# Reshaping a minibinder against FabZ

The target was bacterial 3-hydroxyacyl-[acyl-carrier-protein] dehydratase, FabZ.

Target sequence: MITLDIQEIQKILPHRYPMLLVDRVVELEPMKRAVGIKNITFNEPQFMGHFPGNPIMPGVLLIEAMAQVGGVTLLYPEENRGKIAVFGKIDKVRFRRPIKPGDQLVTTAVITKIKGNMGVAHCEGTVDGEPACEGDFFFALAENKQ

Starting binder: GLTEEENEEAAEKMSALIKKLKAVGFDVDKLSPEDKELYNEQVFLLAELGPEAADEIWDEIFN

Predicted structure:
Amino acid sequence: MITLDIQEIQKILPHRYPMLLVDRVVELEPMKRAVGIKNITFNEPQFMGHFPGNPIMPGVLLIEAMAQVGGVTLLYPEENRGKIAVFGKIDKVRFRRPIKPGDQLVTTAVITKIKGNMGVAHCEGTVDGEPACEGDFFFALAENKQ
Amino acid sequence: GLTEEENEEAAEKMSALIKKLKAVGFDVDKLSPEDKELYNEQVFLLAELGPEAADEIWDEIFN
Repeated sequence: MITLDIQEIQKILPHRYPMLLVDRVVELEPMKRAVGIKNITFNEPQFMGHFPGNPIMPGVLLIEAMAQVGGVTLLYPEENRGKIAVFGKIDKVRFRRPIKPGDQLVTTAVITKIKGNMGVAHCEGTVDGEPACEGDFFFALAENKQ
Repeated sequence: GLTEEENEEAAEKMSALIKKLKAVGFDVDKLSPEDKELYNEQVFLLAELGPEAADEIWDEIFN
């Protein structure tokens, strides 16, 4: 079973603070499936404004966090290191409960279609074992021009 | 967003790029250097298409 800590994740994903939204990978089958963890903490910068007196994780950042777990399984193979995933379409997005500081988001990302450098990842996020968010992410891998 | 005309142009570019990808089995590494550069420049158009054009393009990729 492949697992990744934050130092290993940073060798795979190009994202950095404050946009790196995966703390650990606890299951990984390259190009097939990954399970990642994002701890939601009060000292993250988005809670300064979203919302004063009522911290709720923005849905767009939940989408990004799930997409990054999908990105891990895609970018783990050596031939894909250094690339980025371009998401052209996100479909069937649902937010089933608010996610707040103190929650742990567990995302399961499964590659459901693949054709060369293009495909679809289905992502499901849970908190305390309950469904919290989900979506289908249509992606294409591209060179990172830095 | 894109105007109607701009969306049609983006969809045409993506369709042309997909035809080139089909010719090499969707393996970007088998494209000519010129076409590989075009792929990396234009693949971001996938994120700009209107919903109907996007659906058609993704259907073309997988079907």

All structures and effects on binding here were a prediction model's estimates, presumably sensible but never measured.

## 1. Positions 37, 61 and 62

Changing the binder's E to A at position 37, I to V at position 61 and F to L at position 62 was expected to hurt. E37 had formed a salt bridge with target K145, I61 had rested on target M118, and F62 had lain against target K113, K115, G119, V120 and F138. With all three shortened, the binder could not be placed reliably. The starting design remained the template, the best so far and the basis for the next variant.

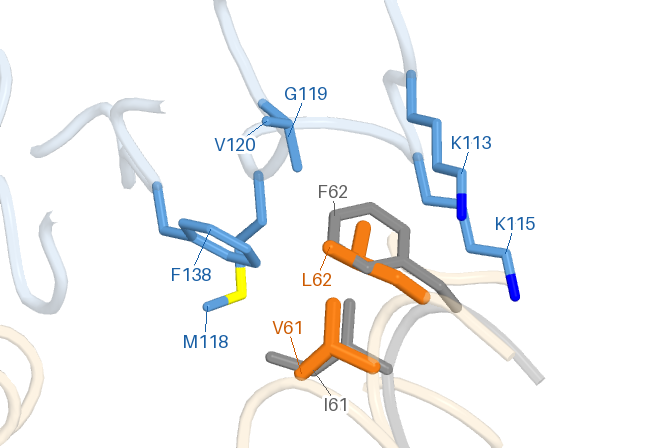
F to L at position 62 and I to V at position 61 near target K115, M118 and F138, with old side chains gray, new ones orange and target residues blue. In every panel, a dashed line is a polar contact in that particular model; only those that persist from model to model count as bonds in the text.

## 2. Positions 43, 55 and 62

This variant, with V to I at position 43, D to Q at position 55 and F to Q at position 62, was expected to hurt badly. No dependable complex emerged. Glutamine removed both the charge that had paired D55 with target K89 and the aromatic ring at 62, either of which could have mattered.

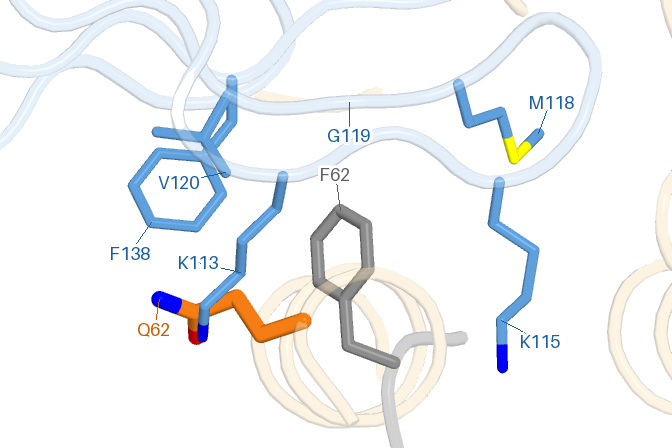
F to Q at position 62, overlaid on the template's pose, near target K115, V120 and F138.

## 3. Positions 21, 26 and 46

Replacing L with V at position 21, along with F to Y at position 26 and L to F at position 46, was expected to hurt severely. L21 and F26 had shared target M118, while L46 had grazed target G88, M118 and A140. The new binding arrangement was too uncertain to distinguish lost packing from crowding.

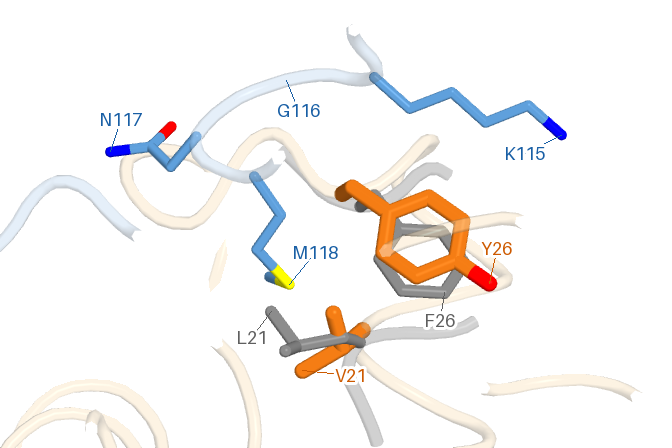
F to Y at position 26 and L to V at position 21 beside target K115 and M118.

## 4. Positions 26, 28 and 40

Next came F to A at position 26, V to N at position 28 and N to A at position 40, together expected to hurt greatly. The binder's loop had laid F26 against target K115 and M118, and V28 against target N117, while N40 had hydrogen-bonded to the backbone of target E143. Losing nonpolar surface and a hydrogen-bonding side chain may explain why no convincing fit appeared.

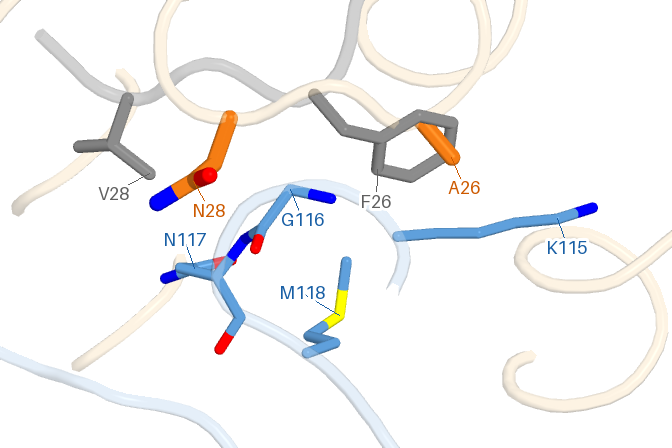
F to A at position 26 and V to N at position 28 beside target K115, N117 and M118.

## 5. Positions 26, 55 and 59

With F to M at position 26, D to N at position 55 and D to S at position 59, binding was expected to stay about the same. M26 kept target K115, but it and L21 lost their packing against target M118, which binder Y39 picked up. N55 held target K89 through a hydrogen bond, suggesting that the salt bridge was dispensable. Position 59 had no lasting contact either way. The template was retained.

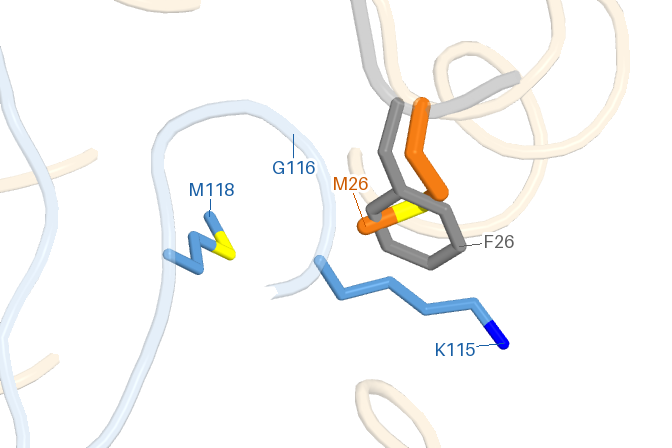
F to M at position 26 with target K115, G116 and M118.

## 6. Positions 26, 44 and 47

Combining F to M at position 26, F to L at position 44 and A to P at position 47 was expected to help, and this became the template. The replaced residues did not explain the gain: M26 gave up target M118, L44 traded packing on target I84 and V86 for a brush with V86, and P47, like alanine, skimmed target F87 and G88.

Elsewhere, L21 loosened from target M118, but binder Y39, V43 and W58 gained packing on target M118, A140 and G88, respectively. Perhaps the smaller leucine or the proline in the second helix let the binder settle differently.

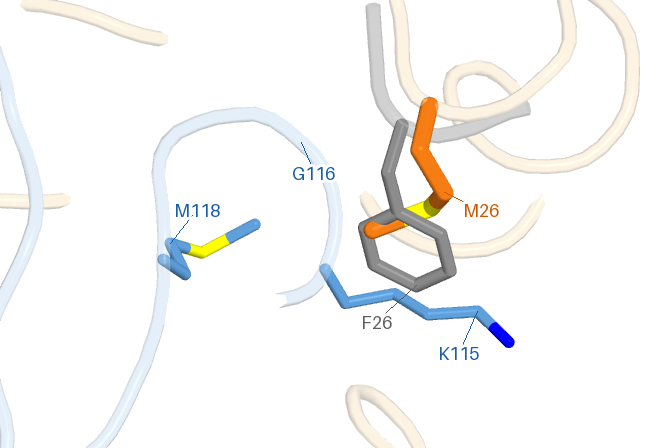
F to M at position 26 beside target K115, G116 and M118.

## 7. Positions 43, 46 and 55

The replacements V to I at position 43, L to M at position 46 and D to T at position 55 were expected to hurt considerably. I43 kept target A140 and added target V86, and M46 still lay on target G88. T55, however, hardly reached target K89. Losing that polar link was a plausible cause, though the changes in shape at 43 and 46 could also have contributed.

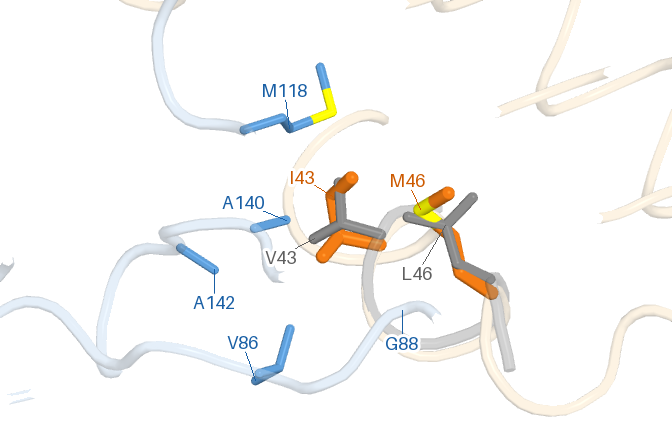
V to I at position 43 and L to M at position 46 near target V86, G88 and A140.

## 8. Positions 21, 55 and 62

Together, L to I at position 21, D to N at position 55 and F to Q at position 62 were expected to hurt badly, leaving no trustworthy placement. L21 had been marginal against target M118, and N55 had been tolerated in variant 5. Suspicion therefore fell on putting a polar amide where F62 had met target V120 and F138.

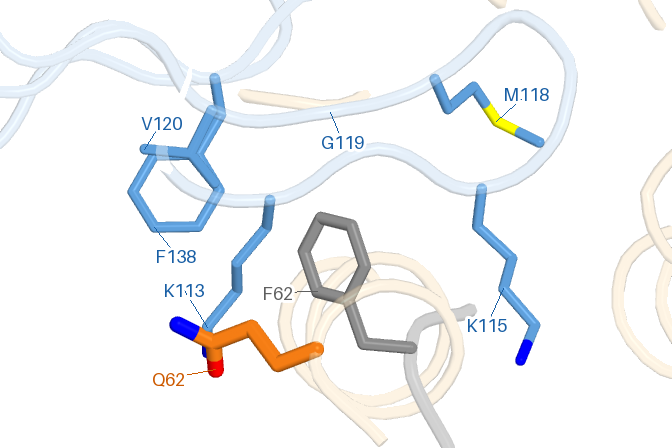
F to Q at position 62, superimposed on the template's pose, with target K113, V120 and F138.

## 9. Positions 26, 58 and 61

This variant carried M to Y at position 26, W to H at position 58 and I to W at position 61, a set expected to hurt severely. W58 had spanned target G88, K89, M118, F138 and F139. Histidine offered less surface, and tryptophan at 61 may have crowded target M118, but the complex was too uncertain to confirm either idea.

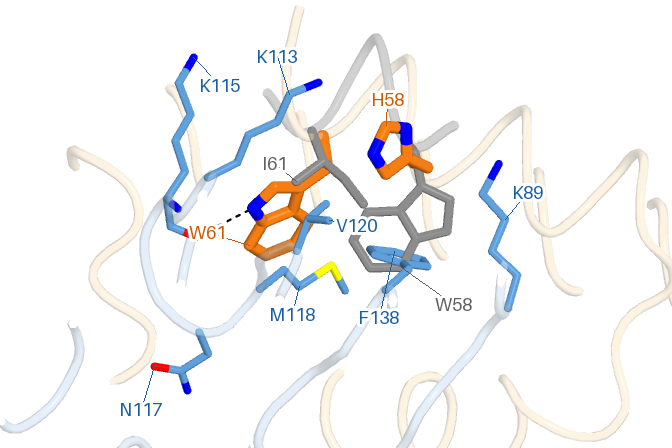
W to H at position 58 and I to W at position 61 near target K89, M118 and F138.

## 10. Positions 44, 46 and 47

Introducing L to F at position 44, L to F at position 46 and P to E at position 47 was expected to hurt. Yet F44 recovered target I84 and V86, F46 kept target G88, and both F46 and binder I18 reached target M118. E47 lost only proline's glancing contacts. Packing had increased, so the contacts did not account for the setback.

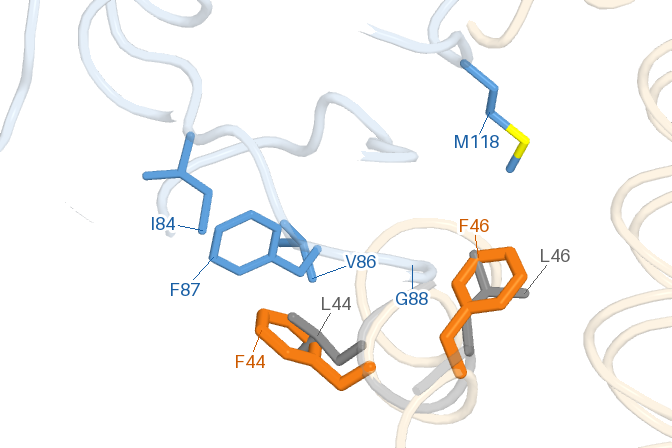
L to F at positions 44 and 46 with target I84, V86, G88 and M118.

## 11. Positions 28, 39 and 58

Here V to L at position 28, Y to M at position 39 and W to I at position 58 were expected to hurt greatly. L28 still met target N117. M39 retained target M118 but lost tyrosine's hydrogen bond to the backbone of target L141, and I58 kept only target F138 from tryptophan's broad footprint. Binder F62 also slipped off target V120. These losses apparently outweighed new contacts with target G116, A142 and K145.

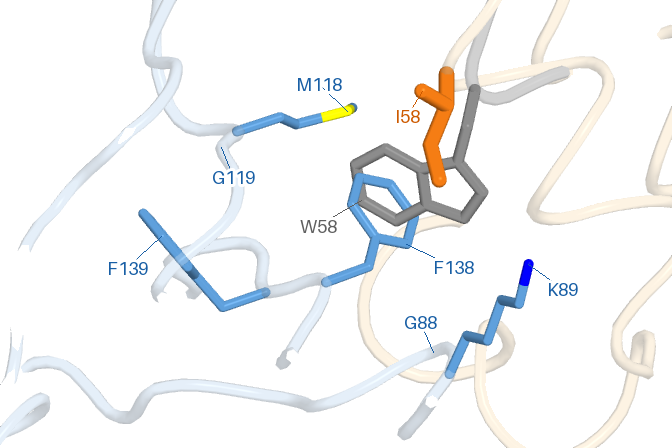
W to I at position 58 among target G88, K89, M118 and F138.

## 12. Positions 26, 43 and 47

Restoring M to F at position 26, with V to L at position 43 and P to H at position 47, was expected to hurt badly. The binder found no well-defined seat. Since F26 had been accommodated originally, the likelier trouble was extra bulk where V43 had met target A140 or P47 had approached target F87 and G88.

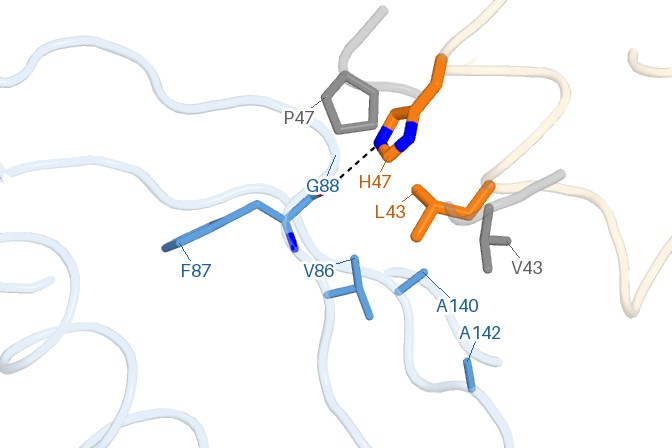
V to L at position 43 and P to H at position 47 near target F87, G88 and A140.

## 13. Positions 40, 58 and 62

The combination of N to A at position 40, W to Y at position 58 and F to T at position 62 was expected to hurt severely. It removed the side chain bonded to target E143 and shrank both aromatic residues that had met target F138. Without a credible complex, the costs could not be separated.

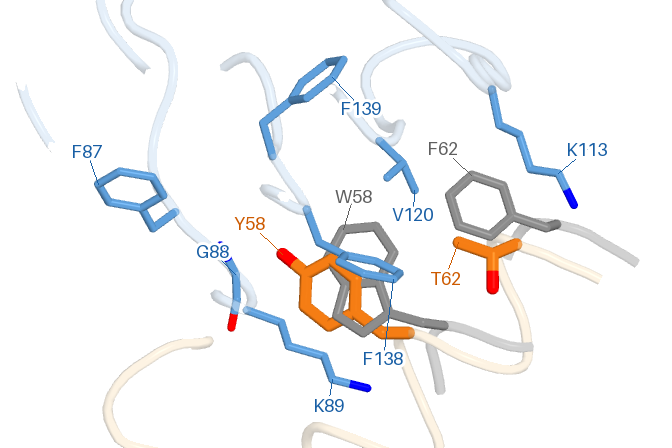
W to Y at position 58 and F to T at position 62 near target K89, V120 and F138.

## 14. Positions 39, 47 and 55

Changing Y to L at position 39, P to T at position 47 and D to L at position 55 was expected to hurt a great deal. Leucine could reproduce neither Y39's hydrogen bond to target L141 nor D55's salt bridge to target K89, which may be why the binder's placement became unreliable.

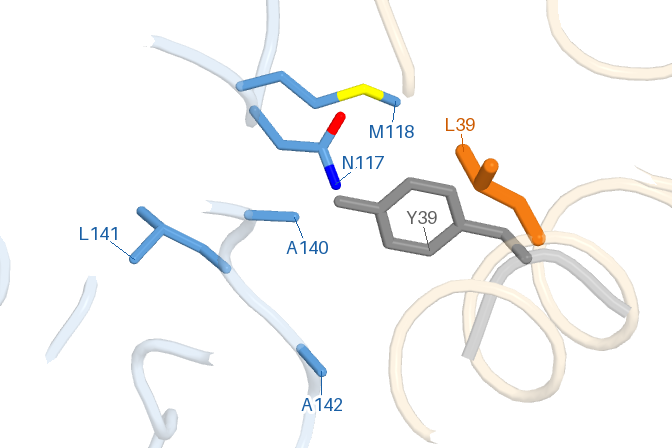
Y to L at position 39 beside target M118, A140 and L141.

## 15. Positions 28, 47 and 62

Taken together, V to R at position 28, P to R at position 47 and F to Y at position 62 were expected to hurt greatly. No clear binding mode survived. The arginines brought positive charge toward a lysine-rich site, and tyrosine added a hydroxyl where F62 had fitted against target G119 and V120; either could have been unfavorable.

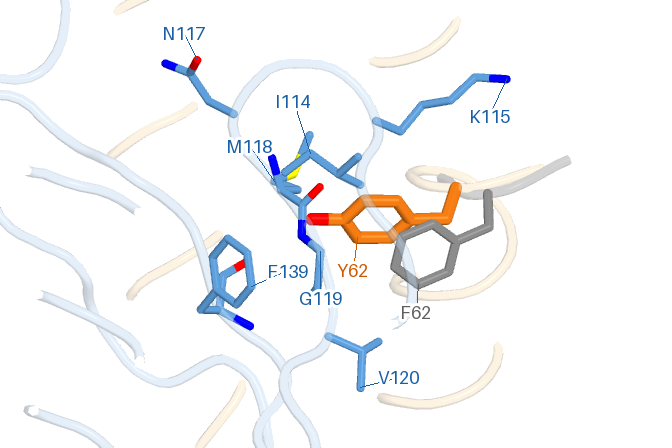
F to Y at position 62, overlaid on the template's pose, near target K115, G119 and V120.

## 16. Positions 18, 54 and 61

The replacements I to V at position 18, A to S at position 54 and I to V at position 61 were expected to help, and all entered the template. Position 18 still lacked a lasting target contact, S54 newly grazed target G88 and K89, and V61 preserved packing on target M118. Binder M14 gained that methionine as Y39 left it. Trimming the isoleucines may have let the helices repack around it, although no replacement was tested alone.

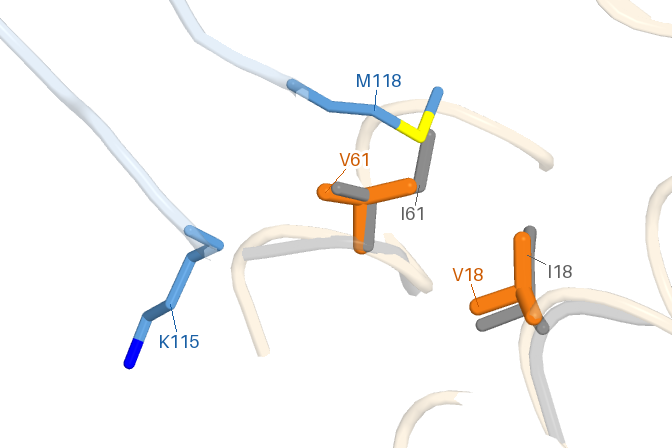
I to V at positions 61 and 18 with target K115 and M118.

## 17. Positions 39, 55 and 62

Making Y to T at position 39, D to L at position 55 and F to Y at position 62 was expected to hurt badly. Threonine was presumably too short to reach the backbone of target L141, and leucine offered target K89 no polar partner. As in every earlier variant lacking F62, the complex could not be modelled convincingly.

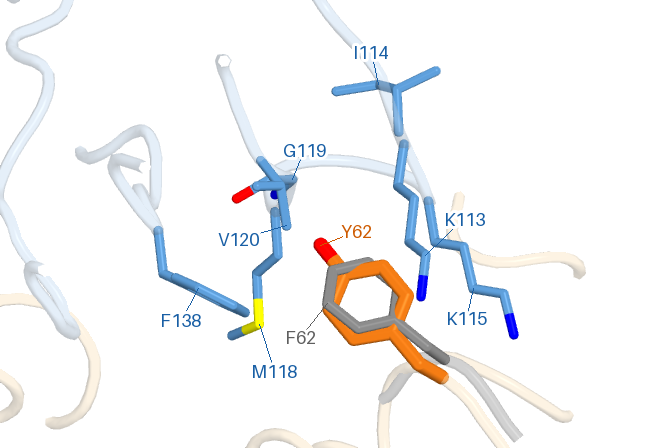
F to Y at position 62 among target K113, K115, V120 and F138.

## 18. Positions 29, 40 and 55

Exchanging D to N at position 29, N to D at position 40 and D to N at position 55 was expected to help, giving a new template. D40 kept the hydrogen bond to the backbone of target E143 and added packing against target K145, whose positive charge may have favored an acid. N55 swapped the salt bridge to target K89 for a hydrogen bond, while position 29 made no persistent contact.

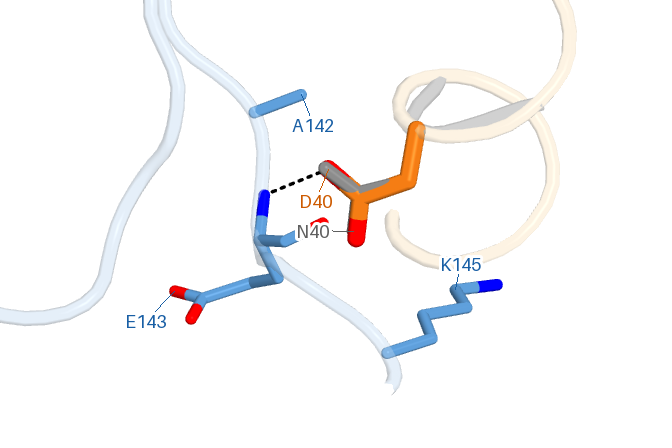
N to D at position 40 beside target A142, E143 and K145.

## The resulting design

Variant 18 was the best overall. It accumulated the replacements of variants 6, 16 and 18, which together were expected to help greatly relative to the start, and its interface was confidently predicted.

Final binder: GLTEEENEEAAEKMSALVKKLKAVGMDVNKLSPEDKELYDEQVLLLPELGPEASNEIWDEVFN

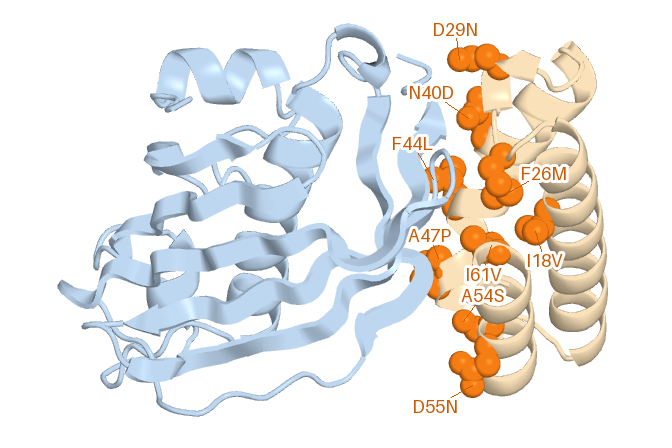
The final complex, with FabZ pale blue, the binder pale orange and side chains differing from the start as orange spheres.

## What FabZ wanted from a binder

The predictions favored an aromatic pair on the binder's third helix: W58 across target G88, K89, M118, F138 and F139, and F62 against target K113, K115, G119, V120 and F138. Moderate nonpolar side chains surrounded them, with M14, M26, V28 and V61 covering target K115, N117 and M118, V43 on target A140, and L46 on target G88.

They also favored polar links from Y39 and D40 to the backbones of target L141 and E143, and from asparagine or aspartate at 55 to target K89. Binder K36 added a salt bridge to target E143 in the final model.

Because replacements came in groups, the cautions were inferences. The predictions argued against replacing Y39, W58 or F62, losing the polar links at 40 or 55, enlarging 43 or 46, and placing bulky or charged residues at 47. Extra packing alone did not ensure better predicted binding.